Biochemist: A phenylalanine stands out on this target, on the helix just past a pair of cysteines. The protein is an HMA domain-containing protein from Spirochaetota, possibly just one domain of it.

The target sequence is MKNDLERTNTKQAKLKLSGATCASCVFTIEHAGRKVQGVADVNVDASKGEISVSYGGNAGSLERIKEIVHRLGYSAEIDWDTVRDA

The starting minibinder, 74 residues long, is SEDIDVEVAKVVTDAGKKLEKKGKTKVVEAILDVVEKQGFAALSKHADKLKKLADENPDALEKLIDAIANGEDS

Co-folded model of the target and the binder:
Amino acid sequence: MKNDLERTNTKQAKLKLSGATCASCVFTIEHAGRKVQGVADVNVDASKGEISVSYGGNAGSLERIKEIVHRLGYSAEIDWDTVRDA
Amino acid sequence: SEDIDVEVAKVVTDAGKKLEKKGKTKVVEAILDVVEKQGFAALSKHADKLKKLADENPDALEKLIDAIANGEDS
């Protein structure tokens, strides 16, 4: 749990992704999300409808990713159970 | 006003959905390969064509994307 986050000085969180199953939406979310301040990496699993985010722990970064997903025409919900000490 | 990458990402997403509905998954894959290797910025000056050709002429779009992918984008 905490050791991986401490090693990279990054934390992990997930967002629930709805409506985005196409290859272009997966890639655009990943690459646009990587431009967000405080985000180290973004990986989308379209089959599970999940966005996995490696970030510095600032929940504002997750909210920004949610905003980007919305602007792309899809829905995202931050999985607050995966966001621990936000 | 906005991050240029987000606006391009929106165009790519919209075009990709149209292309997938038409069964043009090879064109989608080519677009995403460009984004992965070169970033959304490689497509920013082609955003209008991307949107237009995805709807009107996916074969022409494929050729444009292949040119960009081969480093012929200027």

What surrounds that phenylalanine?

Structural biologist: It is F27, and it shares a target helix with S24, T28 and H31. Another helix contributes R64, I68, R71 and L72. Every structure and binding effect here is computed, and none is measured.

Biochemist: Take the mutant D3S/E20L/E36D. In the binder's first helix, D3 forms a salt bridge with target R64, and E20 grazes C22, A23 and S24. In its second, E36 rests on F27. Is binding expected to hold, rise or fall?

Structural biologist: It is predicted to fall sharply, with no reliable pose. Two acidic groups disappear and a third side chain shortens, so the cause cannot be singled out.

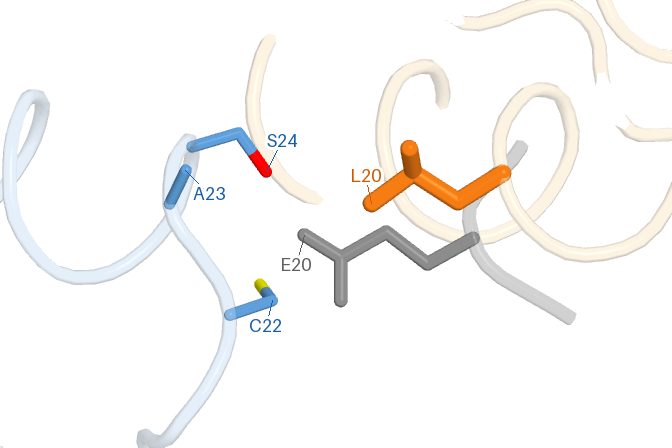
E20L beside target C22, A23 and S24, with the old side chain gray, the new one orange and target residues blue. These views use one predicted model apiece and draw its polar contacts as dashes; the text counts only contacts that most of the models share.

Biochemist: How does E20L alone, at that light contact, rank against the baseline?

Structural biologist: The baseline is predicted to bind far more strongly. The mutant finds no convincing placement. Leucine cannot accept hydrogen bonds, which may matter beside a serine and the backbone at the start of a target helix.

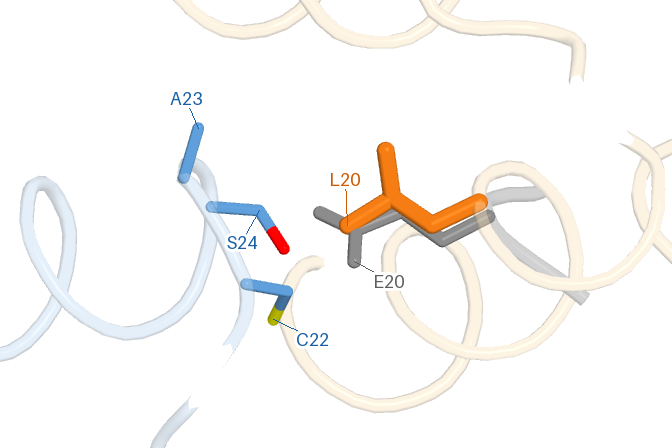
E20L near target C22, A23 and S24.

Biochemist: Binder V6, in the first helix, lies against target I68 and R71. Would V6K be a step backward?

Structural biologist: Yes, a large one in the predictions, and the pose becomes uncertain. Lysine probably brings unwelcome positive charge near the arginines while giving up valine's compact, greasy fit.

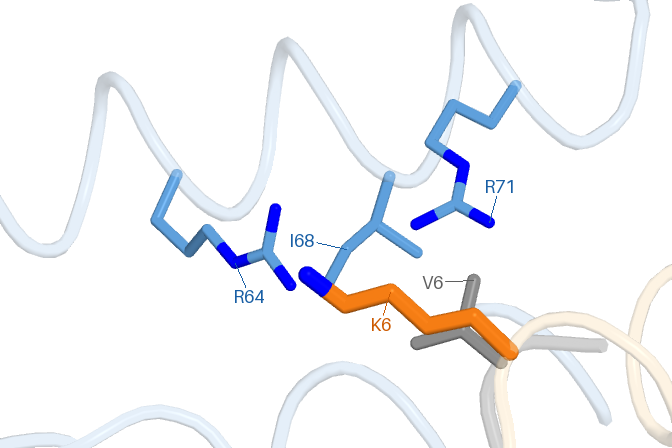
V6K laid onto the earlier pose, with target R64, I68 and R71.

Biochemist: In A9V/K10Y/V35P, binder A9 just brushes target T28 and L72, K10 brushes R71 and L72, and V35 has no lasting contact. What should happen to binding?

Structural biologist: A large loss is predicted, without a dependable pose. Proline could disrupt the binder's second helix, and the other substitutions could crowd the interface, but their effects are entangled.

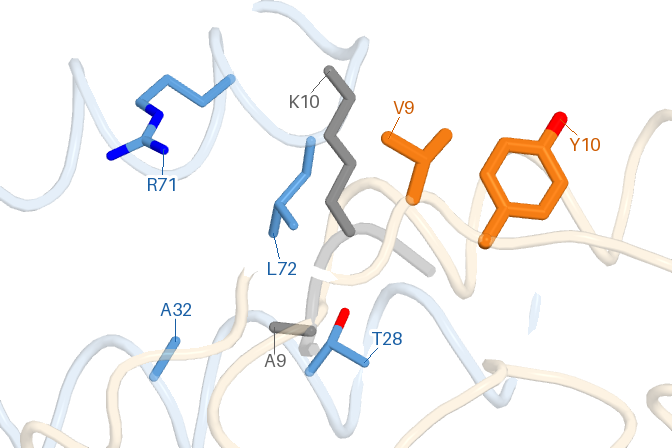
A9V and K10Y laid onto the earlier pose, with target T28, A32, R71 and L72.

Biochemist: V35M/F40H also changes F40, which reaches from the binder's third helix to target T28, H31 and A32. Which ranks higher, mutant or baseline?

Structural biologist: The baseline, by a wide computed margin. The mutant has no trustworthy placement. A smaller, polar ring may cover that patch poorly, though the methionine could also contribute.

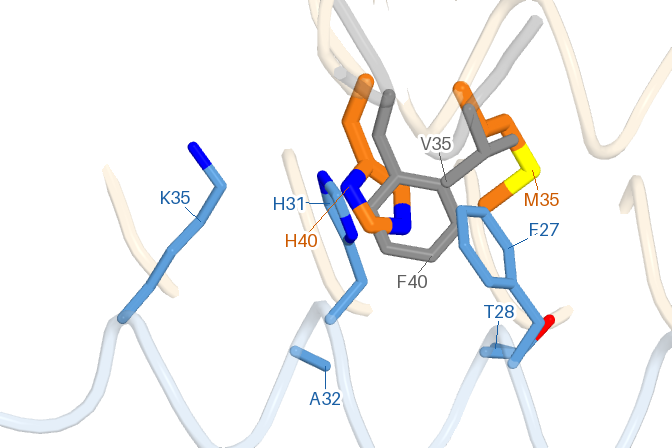
F40H and V35M with target F27, T28, H31, A32 and K35.

Biochemist: V6A/A9I/E36N trims the valine on target I68 and R71, enlarges the alanine near T28, and neutralizes the glutamate on F27. Is that a setback?

Structural biologist: Yes, predicted binding worsens, and the pose is unresolved. Bulk added at binder position 9 may not make up for packing removed at 6, but none of these substitutions is isolated.

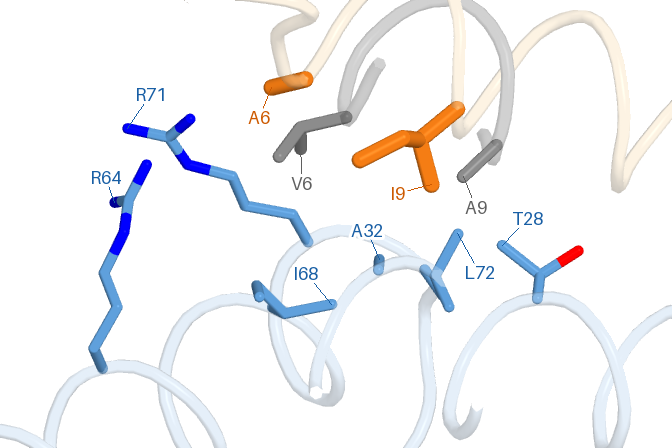
A9I and V6A with target T28, A32, R64, I68, R71 and L72.

Biochemist: F40L alone keeps a hydrophobic residue facing target T28, H31 and A32. Does it keep binding too?

Structural biologist: It is expected to lose some, and no firm pose emerges. Hydrophobicity alone seems insufficient here. The breadth of the flat phenyl ring may be what suits this patch.

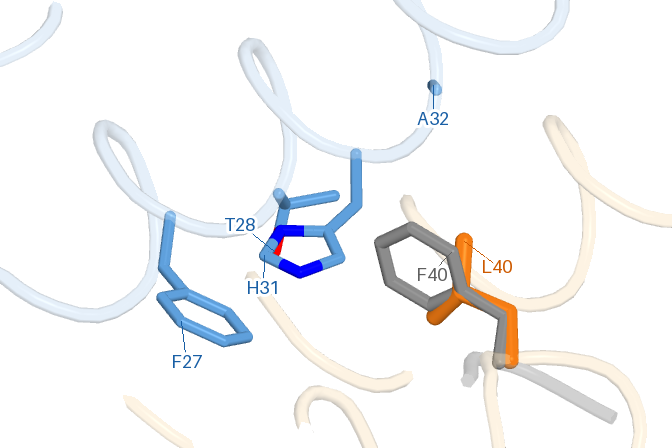
F40L with target F27, T28, H31 and A32.

Biochemist: D3Q/V6A/E36G alters the binder's salt bridge to R64 and its contacts with I68, R71 and F27. Where does it rank?

Structural biologist: Below the baseline in predicted binding. The binder adopts a different pose, with Q3 and A6 making no steady contact and the G36 backbone hydrogen-bonding to target R64. Weakening several footholds together probably lets it slip.

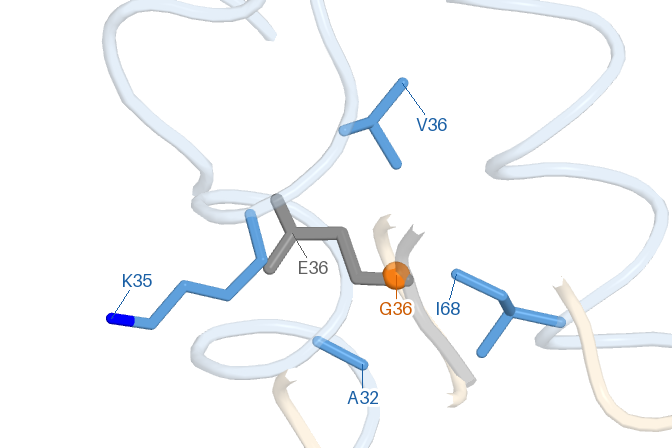
E36G with the old binder laid onto the new pose, showing target A32, K35, V36 and I68.

Biochemist: Binder L32, in the second helix, sits against target S24 and F27. Would L32H set the design back?

Structural biologist: No, it is a large predicted step forward. H32 keeps both contacts and adds a hydrogen bond to S24, while binder K10 settles against target L72. Histidine plausibly suits this mixed surface by offering a ring to the phenylalanine and a polar nitrogen to the serine. This mutant becomes the baseline.

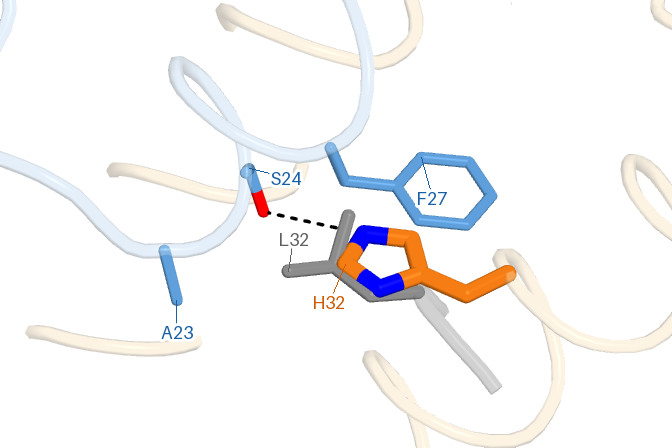
L32H with target A23, S24 and F27.

Biochemist: In this baseline, binder E2 pairs with target R64, V6 leans on R71, and G39, in a loop, skims K35. Should E2Q/V6Q/G39Y gain or lose binding?

Structural biologist: It is predicted to lose a great deal, leaving no credible pose. The lost charge, the polar replacement for valine and the bulky residue in the loop are all possible causes.

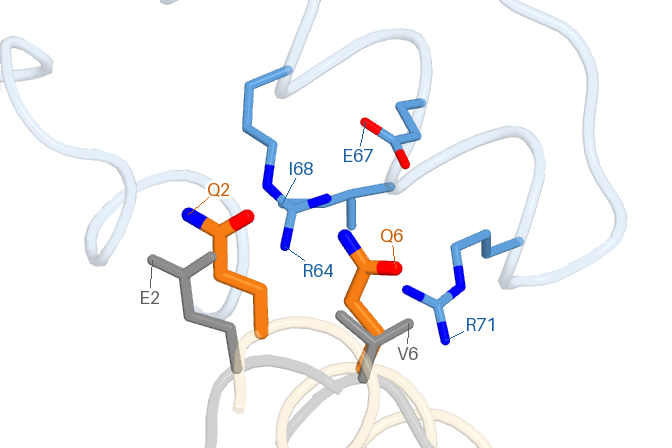
V6Q and E2Q laid onto the earlier pose, with target R64, E67, I68 and R71.

Biochemist: Binder E20 now lies against target A23 and hydrogen-bonds to S24 and to the backbone of both. F40 still covers T28, H31 and A32. How does E20D/F40M compare?

Structural biologist: The baseline looks far stronger in the predictions, and the mutant's placement is uncertain. Aspartate may be too short to reach those partners, and methionine lacks the ring. Either could explain it.

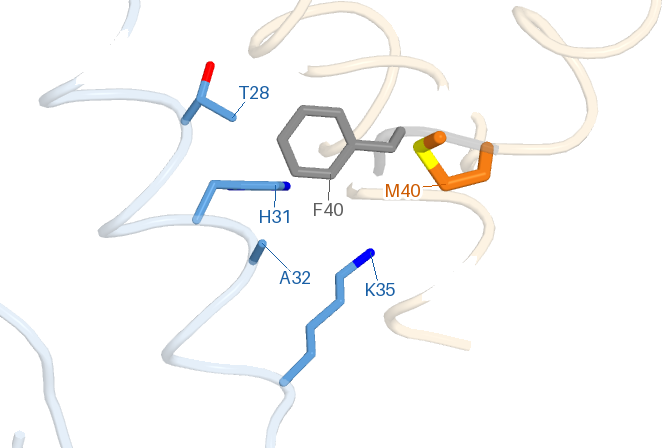
F40M with target T28, H31, A32 and K35.

Biochemist: G16, in the binder's first helix, only grazes target S24. Is G16D a backward move?

Structural biologist: More like standing still, computationally. D16 touches and hydrogen-bonds to S24, and binder E2 and D5 pick up target I68 and K35, respectively. However, binder T13 loses C25 and Y74, and K17 loses C22. The gains and losses seem to cancel, so the baseline stays.

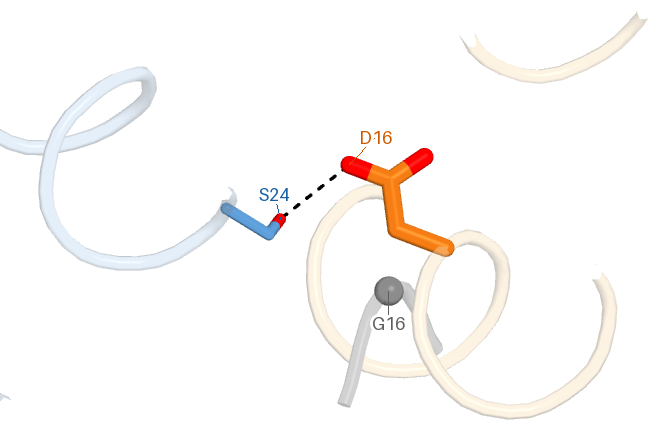
G16D beside target S24.

Biochemist: For D3E/E29K, binder D3 currently pairs with target R71, while E29, in the second helix, has no regular partner on the target. What is expected?

Structural biologist: A predicted gain in binding. E3 forms salt bridges with both R64 and R71, and binder V12 meets target T28. K29 makes no steady contact. Glutamate's extra reach is a plausible reason, though the charge reversal at 29 could help indirectly. Both substitutions enter the baseline.

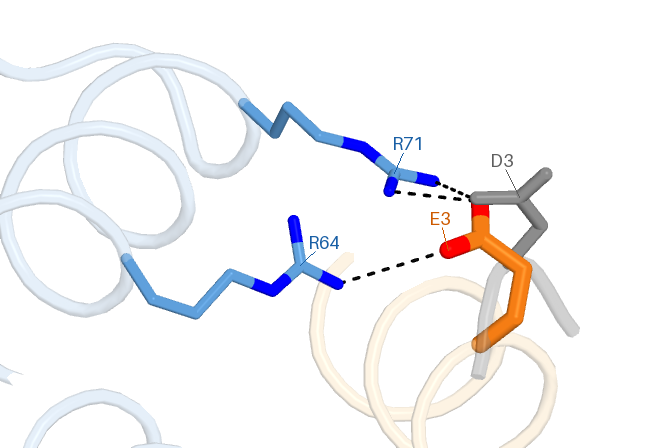
D3E with target R64 and R71.

Biochemist: Binder T13, in the first helix, touches target C25 and Y74 and hydrogen-bonds to T28. Which binds more strongly, T13A or the baseline?

Structural biologist: Neither; they are predicted to be about equivalent. A13 simply rests on T28, while binder E3 loses target R64 and K17 loses C25. Threonine's hydrogen bond appears dispensable, perhaps because it only replaces bonds to water. The baseline is unchanged.

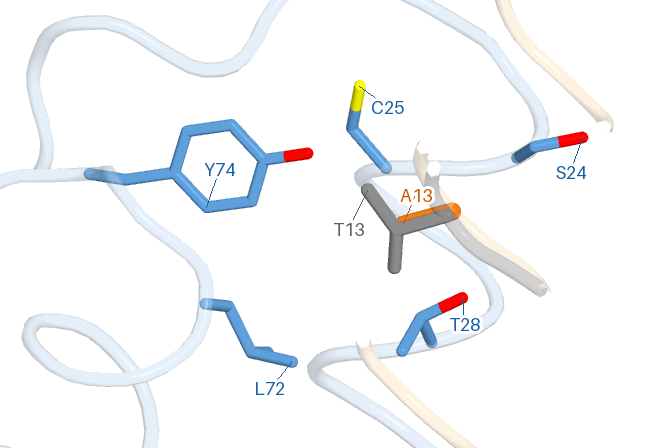
T13A with target S24, C25, T28, L72 and Y74.

Biochemist: K10L/E20R replaces the binder lysine on L72 and the glutamate bonded to A23 and S24. Does that cost anything?

Structural biologist: Yes, modelled binding worsens greatly. L10 touches target R71 and L72, but R20 keeps only a hydrogen bond to S24. Binder T13 trades Y74 for S24 and L72, E3 loses R64, and V12 loses T28. I suspect the missing backbone bonds, since arginine's side chain cannot accept them, but K10L may share responsibility.

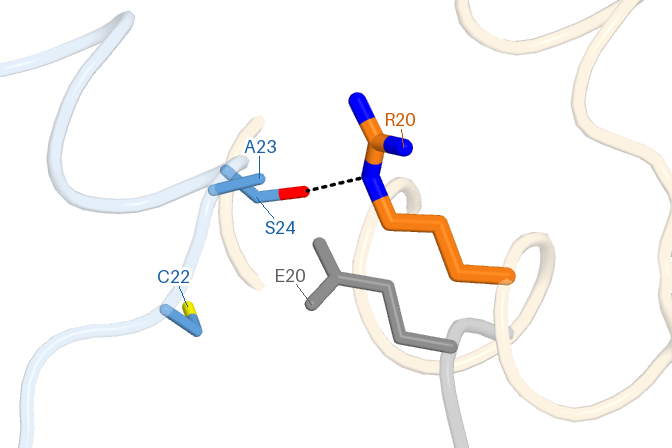
E20R with target C22, A23 and S24.

Biochemist: T13A/L50M/D73I again removes the threonine touching C25, T28 and Y74. Binder L50, in the fourth helix, and D73, in the tail, have no steady target contacts. Does binding hold, rise or fall?

Structural biologist: It is predicted to rise, and all three substitutions join the baseline. A13 touches target T28, M50 and I73 stay off the interface, and the E3 contact with R64, V12 with T28 and K17 with C25 disappear. These contacts do not explain the gain. Since T13A alone is neutral, one or both of the other substitutions probably contribute, perhaps through the binder's own fold.

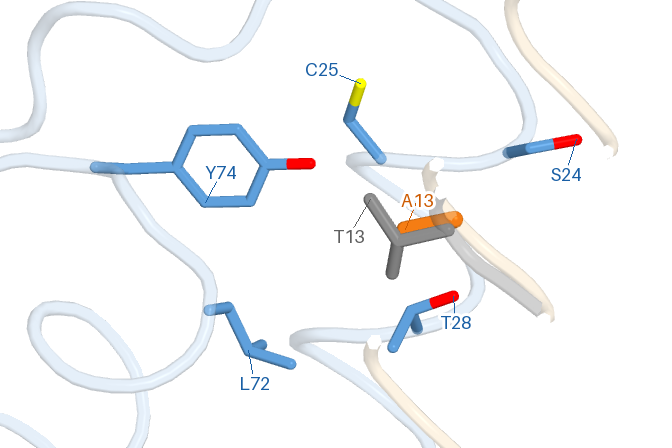
T13A among target S24, C25, T28, L72 and Y74.

Biochemist: Binder K10 still lies on target L72. How does K10Y alone rank against this baseline?

Structural biologist: The baseline is predicted to bind more strongly. Y10 contacts I68 and R71 instead. Binder E2 leaves its packing against R64 for target V36 and the Q37 backbone, and E7 pairs with R71 as E3 and V6 lose it. The bulky ring seems to shift the first helix into a poorer fit.

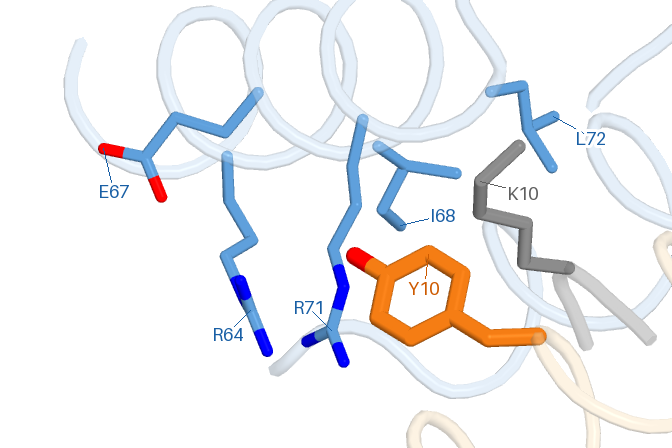
K10Y with target R64, E67, I68, R71 and L72.

Biochemist: Which design comes out best overall?

Structural biologist: The one carrying D3E/T13A/E29K/L32H/L50M/D73I. It has a confidently modelled interface and is predicted to bind far better than the start.

Its sequence is SEEIDVEVAKVVADAGKKLEKKGKTKVVKAIHDVVEKQGFAALSKHADKMKKLADENPDALEKLIDAIANGEIS

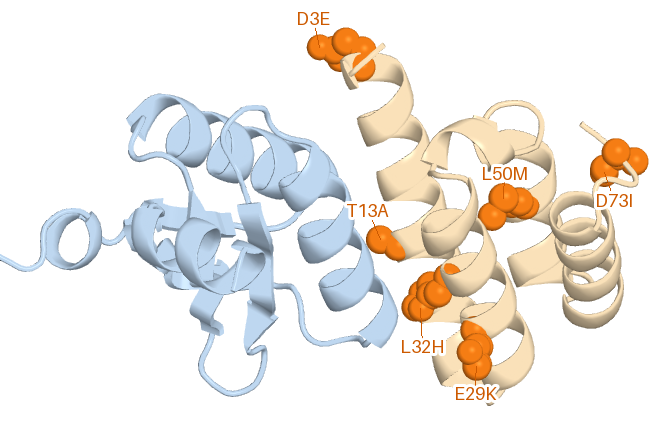
The final complex, with the target pale blue, the binder pale orange and side chains that differ from the start as orange spheres.

Biochemist: So what does this target want from a binder?

Structural biologist: Around target S24, the predictions favor hydrogen-bonding partners: histidine at binder position 32, which also touches F27, and glutamate at 20, which reaches the A23 and S24 backbone. Binder V35 and E36 add contacts with F27, and K17 meets C22. Phenylalanine is preferred at 40, across T28, H31, A32 and K35, while alanine is enough at 13.

On the target's other helix, they favor acidic residues at binder positions 2 and 3 for R64 and R71, a compact valine at 6 against I68 and R71, and lysine at 10 along L72.

They argue against leucine at 20 or 40, lysine at 6 and tyrosine at 10, each unfavorable on its own. Other replacements at 6, 20 and 40 also fare poorly, though only in combinations, so the evidence against those is weaker.